The target is a DUF306 domain-containing protein from Corynebacterium.

Target sequence: MLSLLLLLPGCGIISGGRNEALDGTWRFQDFGASAGPSSGNPGLIVTMTLDAGDVSGSTGVNSYQGTYTWKANGFFKFDELAVTERGGAPAAMVFERRFLDSIEDVRSYELVDTKLRLGDGDGGELLVFAPVP

Starting nanobody, numbered sequentially along the chain: QVQLQESGGGLVQAGGSLRLSCAASGNISDDYLMGWYRQAPGKEREFVAGITSSGRTYYADSVKGRFTISRDNAKNTVYLQMNSLKPEDTAVYYCAVFILTDYTTYDFTEYWGQGTQVTVSS

Co-folded model of the target and the binder:
């Protein structure tokens, strides 16, 4: 049996397999304090669907998809995401930059008060999502 | 104040290429969108392509795959490479810069160039 944890499909399943509490569709609520000087969006509906290591969603203007890795110790990281490049209002495009830049910096997650809070791994909060009813 | 200088417009046959340039002078904050809009006679000004301060690019559906926006970070200059031009691309092309002034309301100060004519003959 040469199948070390690193060689098995879903290496990290015990620490990073399916987490049913993460699975589902989330709506962006706000930026955290470590994602820049202000919070909010310019009236966009921004979503993130997590499904057993797959991620997809909308930035309001564009769609994105890819994968993520998580561990029971609170580690969370998006892998490289594919994002469409449709134009929108200037506010929407600048918001998307902030959103996707924050996504690239995510290293931790926390489920608190029914919210999914994504952080930088050093105690800074980057993104807050509410569950879609 | 920001001033925008466009160049590179002209007359070209369908299927041809042009490269537009827009040099920005003045102080630009860290959070901006710079890009190209166009207006044909009798039509509203429409978005063509844009690039953010972090280098993310955006395109109108009508130009995606044919036009490429790029930026020279050292010169605050944005380029629009226009390939496979069609007669419906004929318009005045405007460079614009939107500089974020309020993060909570997403208010911008807008600067516009004077425009450069692109004419695509069939």
């Amino acid at each position: 049996m040469l199948s070390l944890l690193l060689l098995l499909p879903g290496c990290g399943i015990i620490s990073g397999g399916r987490n049913e509490a993460l699975d589902g569709t989330w709506r962006f609520q706000d930026f955290g304090a470590s994602a820049g000087p202000s919070s909010g969006n310019p009236g966009l509906i921004v979503t993130m669907t997590l499904d057993a290591g797959d991620v997809s969603g909308s930035t309001g203007v564009n769609s994105y998809q890819g994968t993520y890795t998580w561990k029971a110790n609170g580690f969370f990281k998006f892998d490289e995401l594919a994002v469409t490049e449709r134009g929108g209002a200037p506010a929407a495009m600048v918001f998307e930059r902030r959103f996707l830049d924050s996504i690239e910096d995510v290293r931790s997650y926390e489920l608190v008060d029914t919210k999914l809070r994504l952080g930088d791994g050093d105690g800074g909060e980057l993104l807050v999502f509410a569950p879609v009813p | 104040q920001v001033q925008l200088q466009e160049s590179g417009g002209g007359l070209v046959q369908a299927g041809g290429s042009l490269r537009l340039s827009c040099a920005a002078s003045g102080n630009i904050s860290d959070d901006y969108l710079m890009g190209w809009y166009r207006q044909a006679p009798g039509k509203e000004r429409e978005f063509v392509a844009g690039i953010t301060s972090s280098g993310r690019t955006y395109y109108a559906d009508s130009v995606k795959g044919r036009f490429t926006i790029s930026r020279d970070n050292a010169k605050n200059t944005v380029y629009l490479q226009m390939n496979s031009l069609k007669p419906e691309d004929t318009a005045v092309y405007y460079c614009a810069v939107f500089i974020l002034t309020d993060y909570t309301t997403y208010d911008f100060t807008e600067y516009w160039g004077q425009g450069t004519q692109v004419t695509v003959s069939s």

All structures and binding effects described here are inferred by computation, not measured.

## Variant 1: positions 31 and 104

With D31->M in CDR1 and T104->I in CDR3, the nanobody scores far below the starting design, which remains the reference. D31 forms a salt bridge with target R97, whereas methionine only lies against R97 and R98. Binder R56 also trades its bridges to target D101 and E104 for one to E96. Position 104 stays peripheral, so the lost charge pairing is the likelier cause.

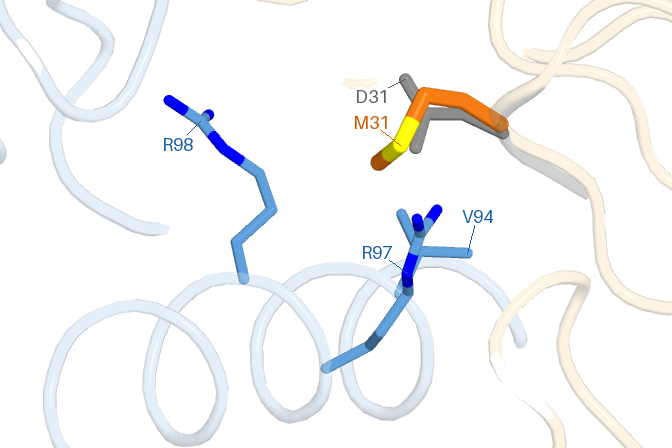
D31->M beside target V94, R97 and R98, with the old side chain gray, the new one orange and target residues blue. Throughout, dashed lines are the polar contacts of just the one model drawn; a bond that most other predictions lack is treated as absent in the text.

## Variant 2: positions 103 and 106

Y103->F and Y106->Q, both in CDR3, give a much poorer predicted binder. In the reference, Y103 rests against target P37, S38 and R98, while Y106 contacts N41, P42, A91 and F95 and hydrogen-bonds to R98 and the G40 backbone. The variant cannot be placed reliably, though losing the ring at 106 is a plausible cost.

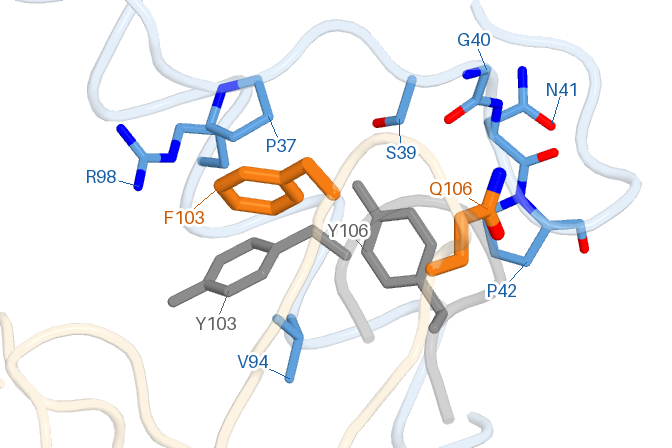
Y106->Q and Y103->F with target P37, N41, P42 and R98.

## Variant 3: positions 53 and 106

S53->D in CDR2 with Y106->W is predicted to bind more tightly and becomes the reference. Serine only grazes target R97, but aspartate makes a salt bridge with it. The tryptophan keeps target N41, P42 and F95, reaches V94, and replaces the tyrosine's hydrogen bonds with one to the S39 backbone. Either mutation could account for the gain.

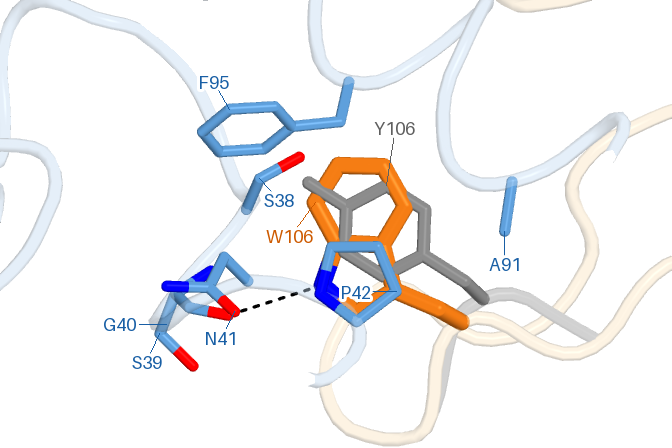
Y106->W with target S39, N41, P42 and F95.

## Variant 4: positions 53 and 106

The pair D53->S and W106->F is predicted to be very harmful. No dependable complex emerges, but serine lacks the charge that pairs with target R97, and phenylalanine has no side-chain donor for the target S39 backbone.

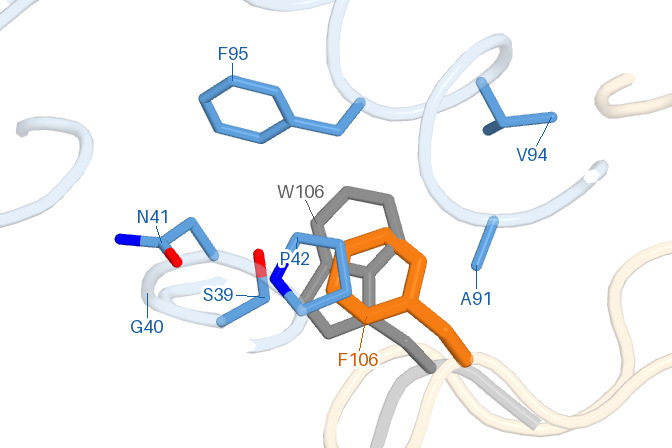
W106->F with target S39, N41, P42 and F95.

## Variant 5: positions 32 and 58

Combining Y32->D in CDR1 with Y58->F in CDR2 scores above the reference, and both are carried forward. Position 32 only brushes target V94 either way. F58 gives up hydrogen bonds to target E96 and the M93 backbone, but keeps its ring against R86, M93 and E96 and adds G87.

Binder R56 leaves target D101 and E104 to pair with E96, contact V83 and hydrogen-bond to the T84 backbone. Removing the hydroxyl may make E96 more available to it, although variant 1 forms that bridge with tyrosine present.

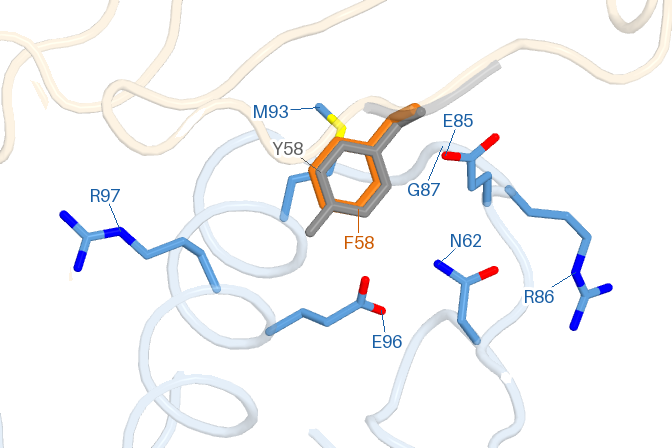
Y58->F with target R86, G87, M93 and E96.

## Variant 6: positions 104 and 108

T104->S and F108->L in CDR3 drop the design far below the reference. Position 104 stays at the fringe of target S39, and leucine retains target P90 and A91 but loses V94. Farther off, binder F47, T57 and F58 lose contacts with target M93, E85 and E96 respectively, suggesting a wider shift that the local changes do not explain.

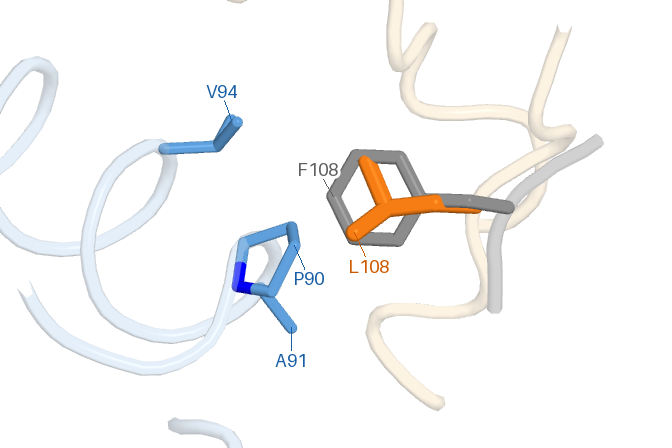
F108->L with target P90, A91 and V94.

## Variant 7: positions 104 and 110

T104->S together with E110->D, also in CDR3, is predicted to be harmless, scoring about level with the reference, which stays. Serine skims target S39 as threonine does, and neither acid at 110 holds a contact with the target.

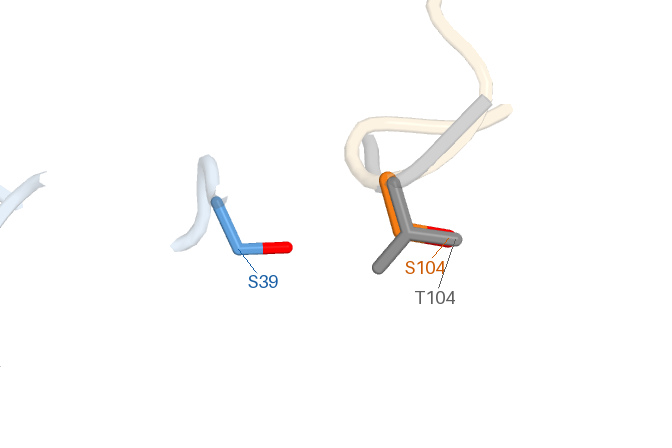
T104->S beside target S39.

## Variant 8: positions 32 and 106

D32->N with W106->F is predicted to bind far more weakly. In the current reference, W106 spans target F31, S38, N41, P42, V94, F95 and R98 and hydrogen-bonds to the S39 backbone. Phenylalanine reaches only N41, P42 and A91, and binder R56 swings back to target D101 and E104. Since position 32 loses only a glancing contact, the smaller ring is the main suspect.

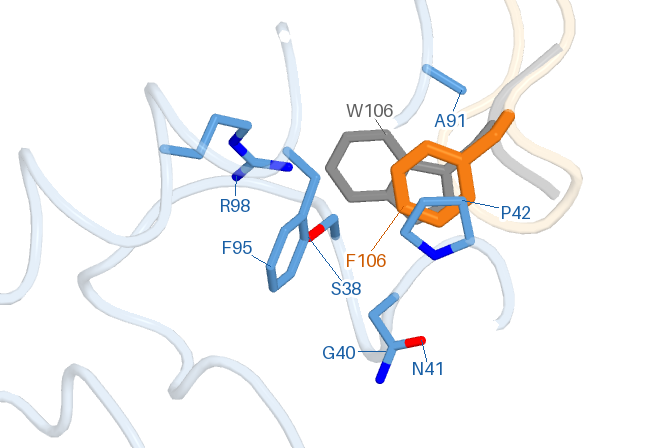
W106->F with target S38, N41, P42, A91, F95 and R98.

## Variant 9: positions 53 and 58

Reverting through D53->S and F58->Y makes a poorer predicted binder. The salt bridge from position 53 to target R97 disappears. Tyrosine recovers its hydrogen bonds to target E96 and the M93 backbone while losing G87, and those bonds apparently do not compensate.

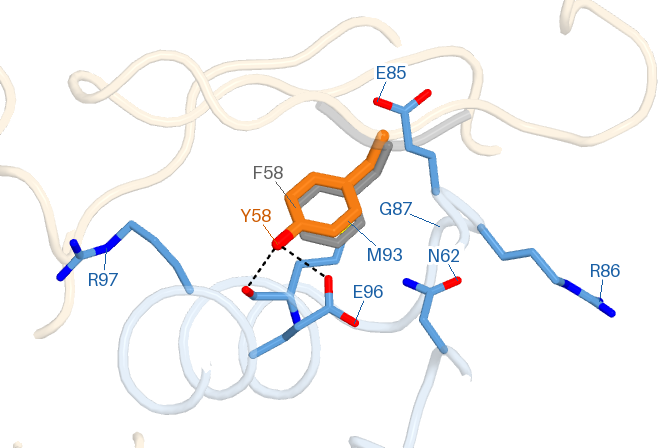
F58->Y with target R86, G87, M93 and E96.

## Variant 10: positions 53 and 58

With D53->E and F58->V, the design scores well below the reference, by a large margin, and its binding mode is uncertain. Glutamate keeps the charge that suits target R97 but lengthens the side chain. Valine is probably too small to replace a ring spanning target R86, G87, M93 and E96.

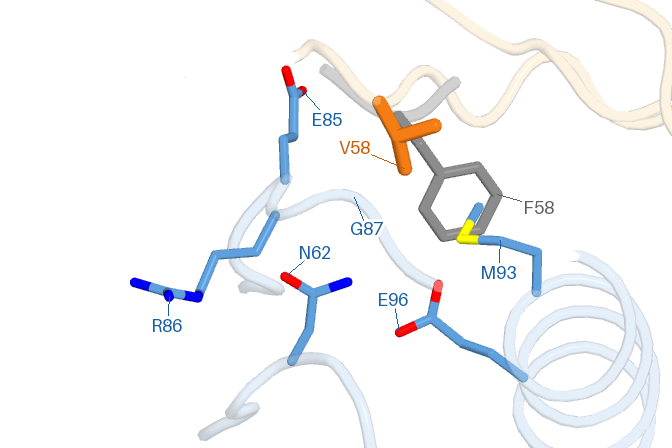
F58->V with target R86, G87, M93 and E96.

## Variant 11: positions 57 and 98

T57->P in CDR2 and F98->W in CDR3 are together predicted to be strongly harmful. Proline loses the threonine's hydrogen bond to target E85, while tryptophan contacts only target P90, as phenylalanine does. Binder F47 comes away from target G87 and M93, and binder F58 from R86. Despite new contacts with target V94 and A91, this side of the interface seems to loosen.

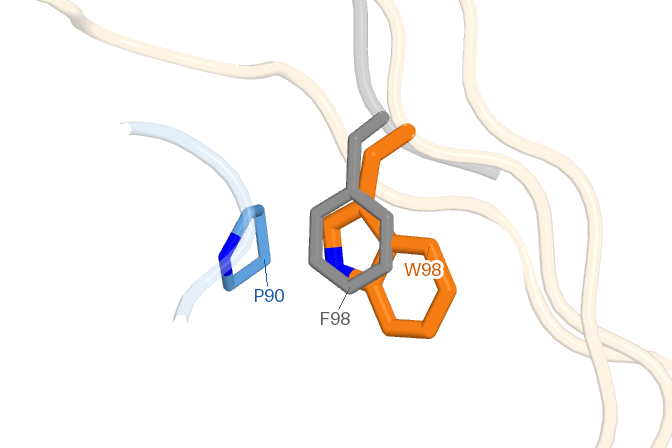
F98->W beside target P90.

## Variant 12: positions 53 and 106

D53->S and W106->F, now made on the reference carrying D32 and F58, again give a far poorer predicted binder. This time the contacts can be read. Serine disengages from target R97, and phenylalanine loses target F31, S38, V94, R98 and the S39 hydrogen bond. Binder Y103 also lets go of target S38. The fall exceeds that of variant 9, which shares D53->S, suggesting that the tryptophan matters.

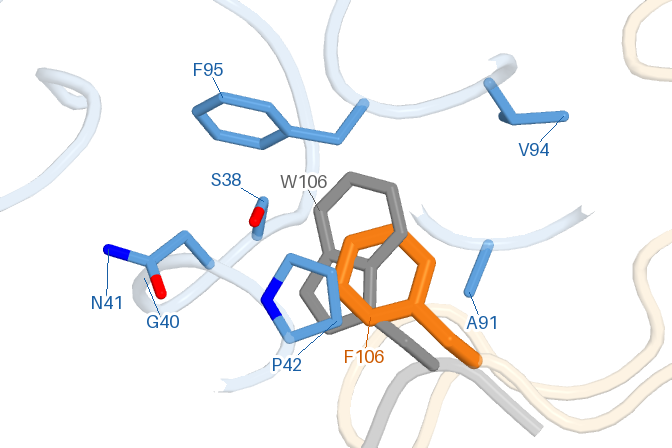
W106->F with target S38, N41, P42, V94 and F95.

## Variant 13: positions 58 and 108

Adding hydroxyls through F58->Y and F108->Y is predicted to weaken binding. Y58 regains its hydrogen bonds to target M93 and E96, while binder R56 abandons target V83, T84 and E96 for D101. This fits some competition for E96, but Y108 also loses target V94, so the cause is unresolved.

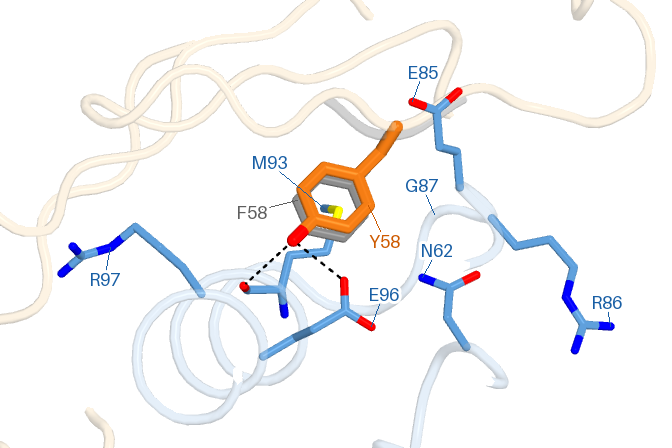
F58->Y with target R86, G87, M93 and E96.

## Variant 14: positions 32 and 100

D32->E with L100->R in CDR3 scores far below the reference and yields no trustworthy placement. D32 has only a marginal contact with target V94, and binder L100 has no lasting one, so the contacts do not explain the result.

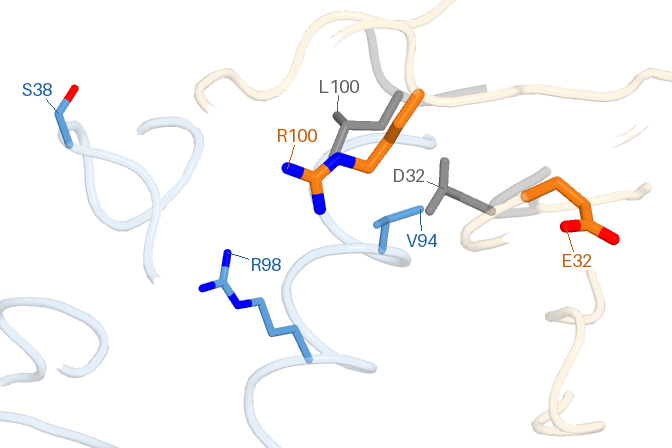
D32->E and L100->R with target S38, V94 and R98.

## Variant 15: positions 103 and 108

Predicted binding is much weaker with Y103->F and F108->P, and the pose is unresolved. In the reference, Y103 lies against target P37 and S38 and makes a backbone hydrogen bond with S39, while F108 covers target P90, A91 and V94. Proline could distort CDR3, though an effect of the missing hydroxyl cannot be excluded.

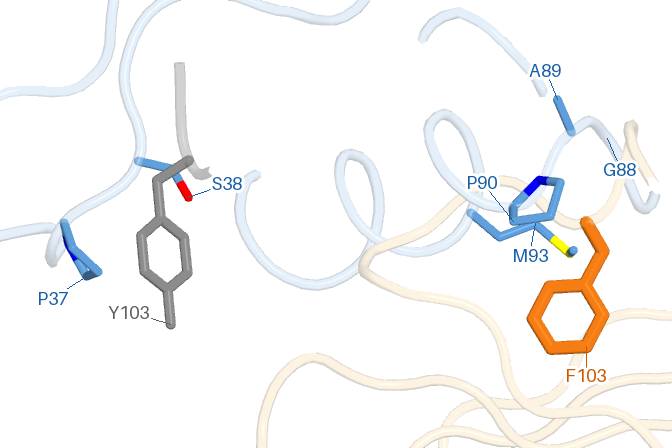
Y103->F, laid onto the earlier design's pose, with target P37, S38, P90 and M93.

## Variant 16: positions 108 and 110

F108->L with E110->D gives a better predicted binder, which becomes the reference. Leucine keeps target P90 and A91 and gives up V94, and position 110 still makes no stable contact, so the contacts do not account for the gain. Paired with T104->S, the same leucine scores far below its reference and the same aspartate about level, which suggests that these CDR3 mutations depend on one another.

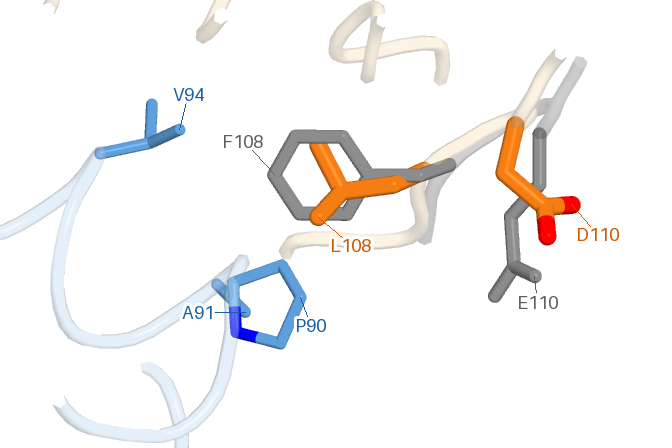
F108->L and E110->D with target P90, A91 and V94.

## What the predictions favor

The best design overall is variant 16, which scores far above the start and has a confidently modelled interface. It carries Y32->D, S53->D, Y58->F, Y106->W, F108->L and E110->D.

Final sequence: QVQLQESGGGLVQAGGSLRLSCAASGNISDDDLMGWYRQAPGKEREFVAGITDSGRTFYADSVKGRFTISRDNAKNTVYLQMNSLKPEDTAVYYCAVFILTDYTTWDLTDYWGQGTQVTVSS

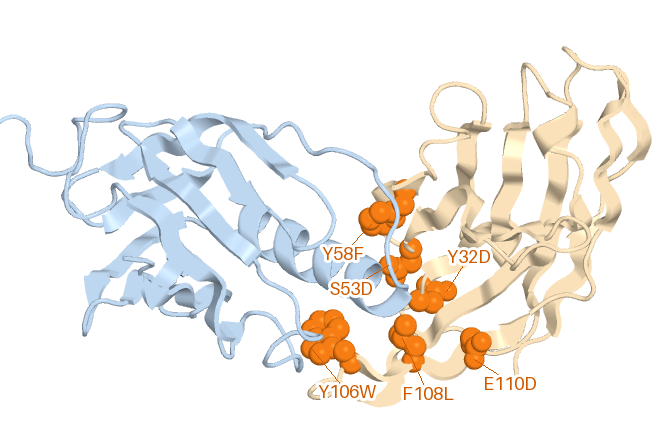
The final complex, with the target pale blue, the binder pale orange and side chains that differ from the start as orange spheres.

The predictions favor a binder that covers the target helix around P90 to R98 and grips the loops beside it. Aspartates at binder positions 31 and 53 pair with target R97. Tryptophan at 106 spans the helix and the S38 to P42 loop, with Y103 alongside. Phenylalanine suits position 58, next to binder R56 as it pairs with target E96, while binder T57 and Y59 hydrogen-bond to target E85. Nonpolar side chains at binder positions 33, 47, 98 and 108 cover target P90, A91 and M93, with leucine at 108 favored when accompanied by T104 and D110.

Because every variant changes two residues, the cautions are inferences. The predictions argue against removing either aspartate facing target R97, replacing W106 with phenylalanine or position 58's ring with valine, putting proline at 57 or 108, and assuming that extra hydrogen bonds or larger rings will help.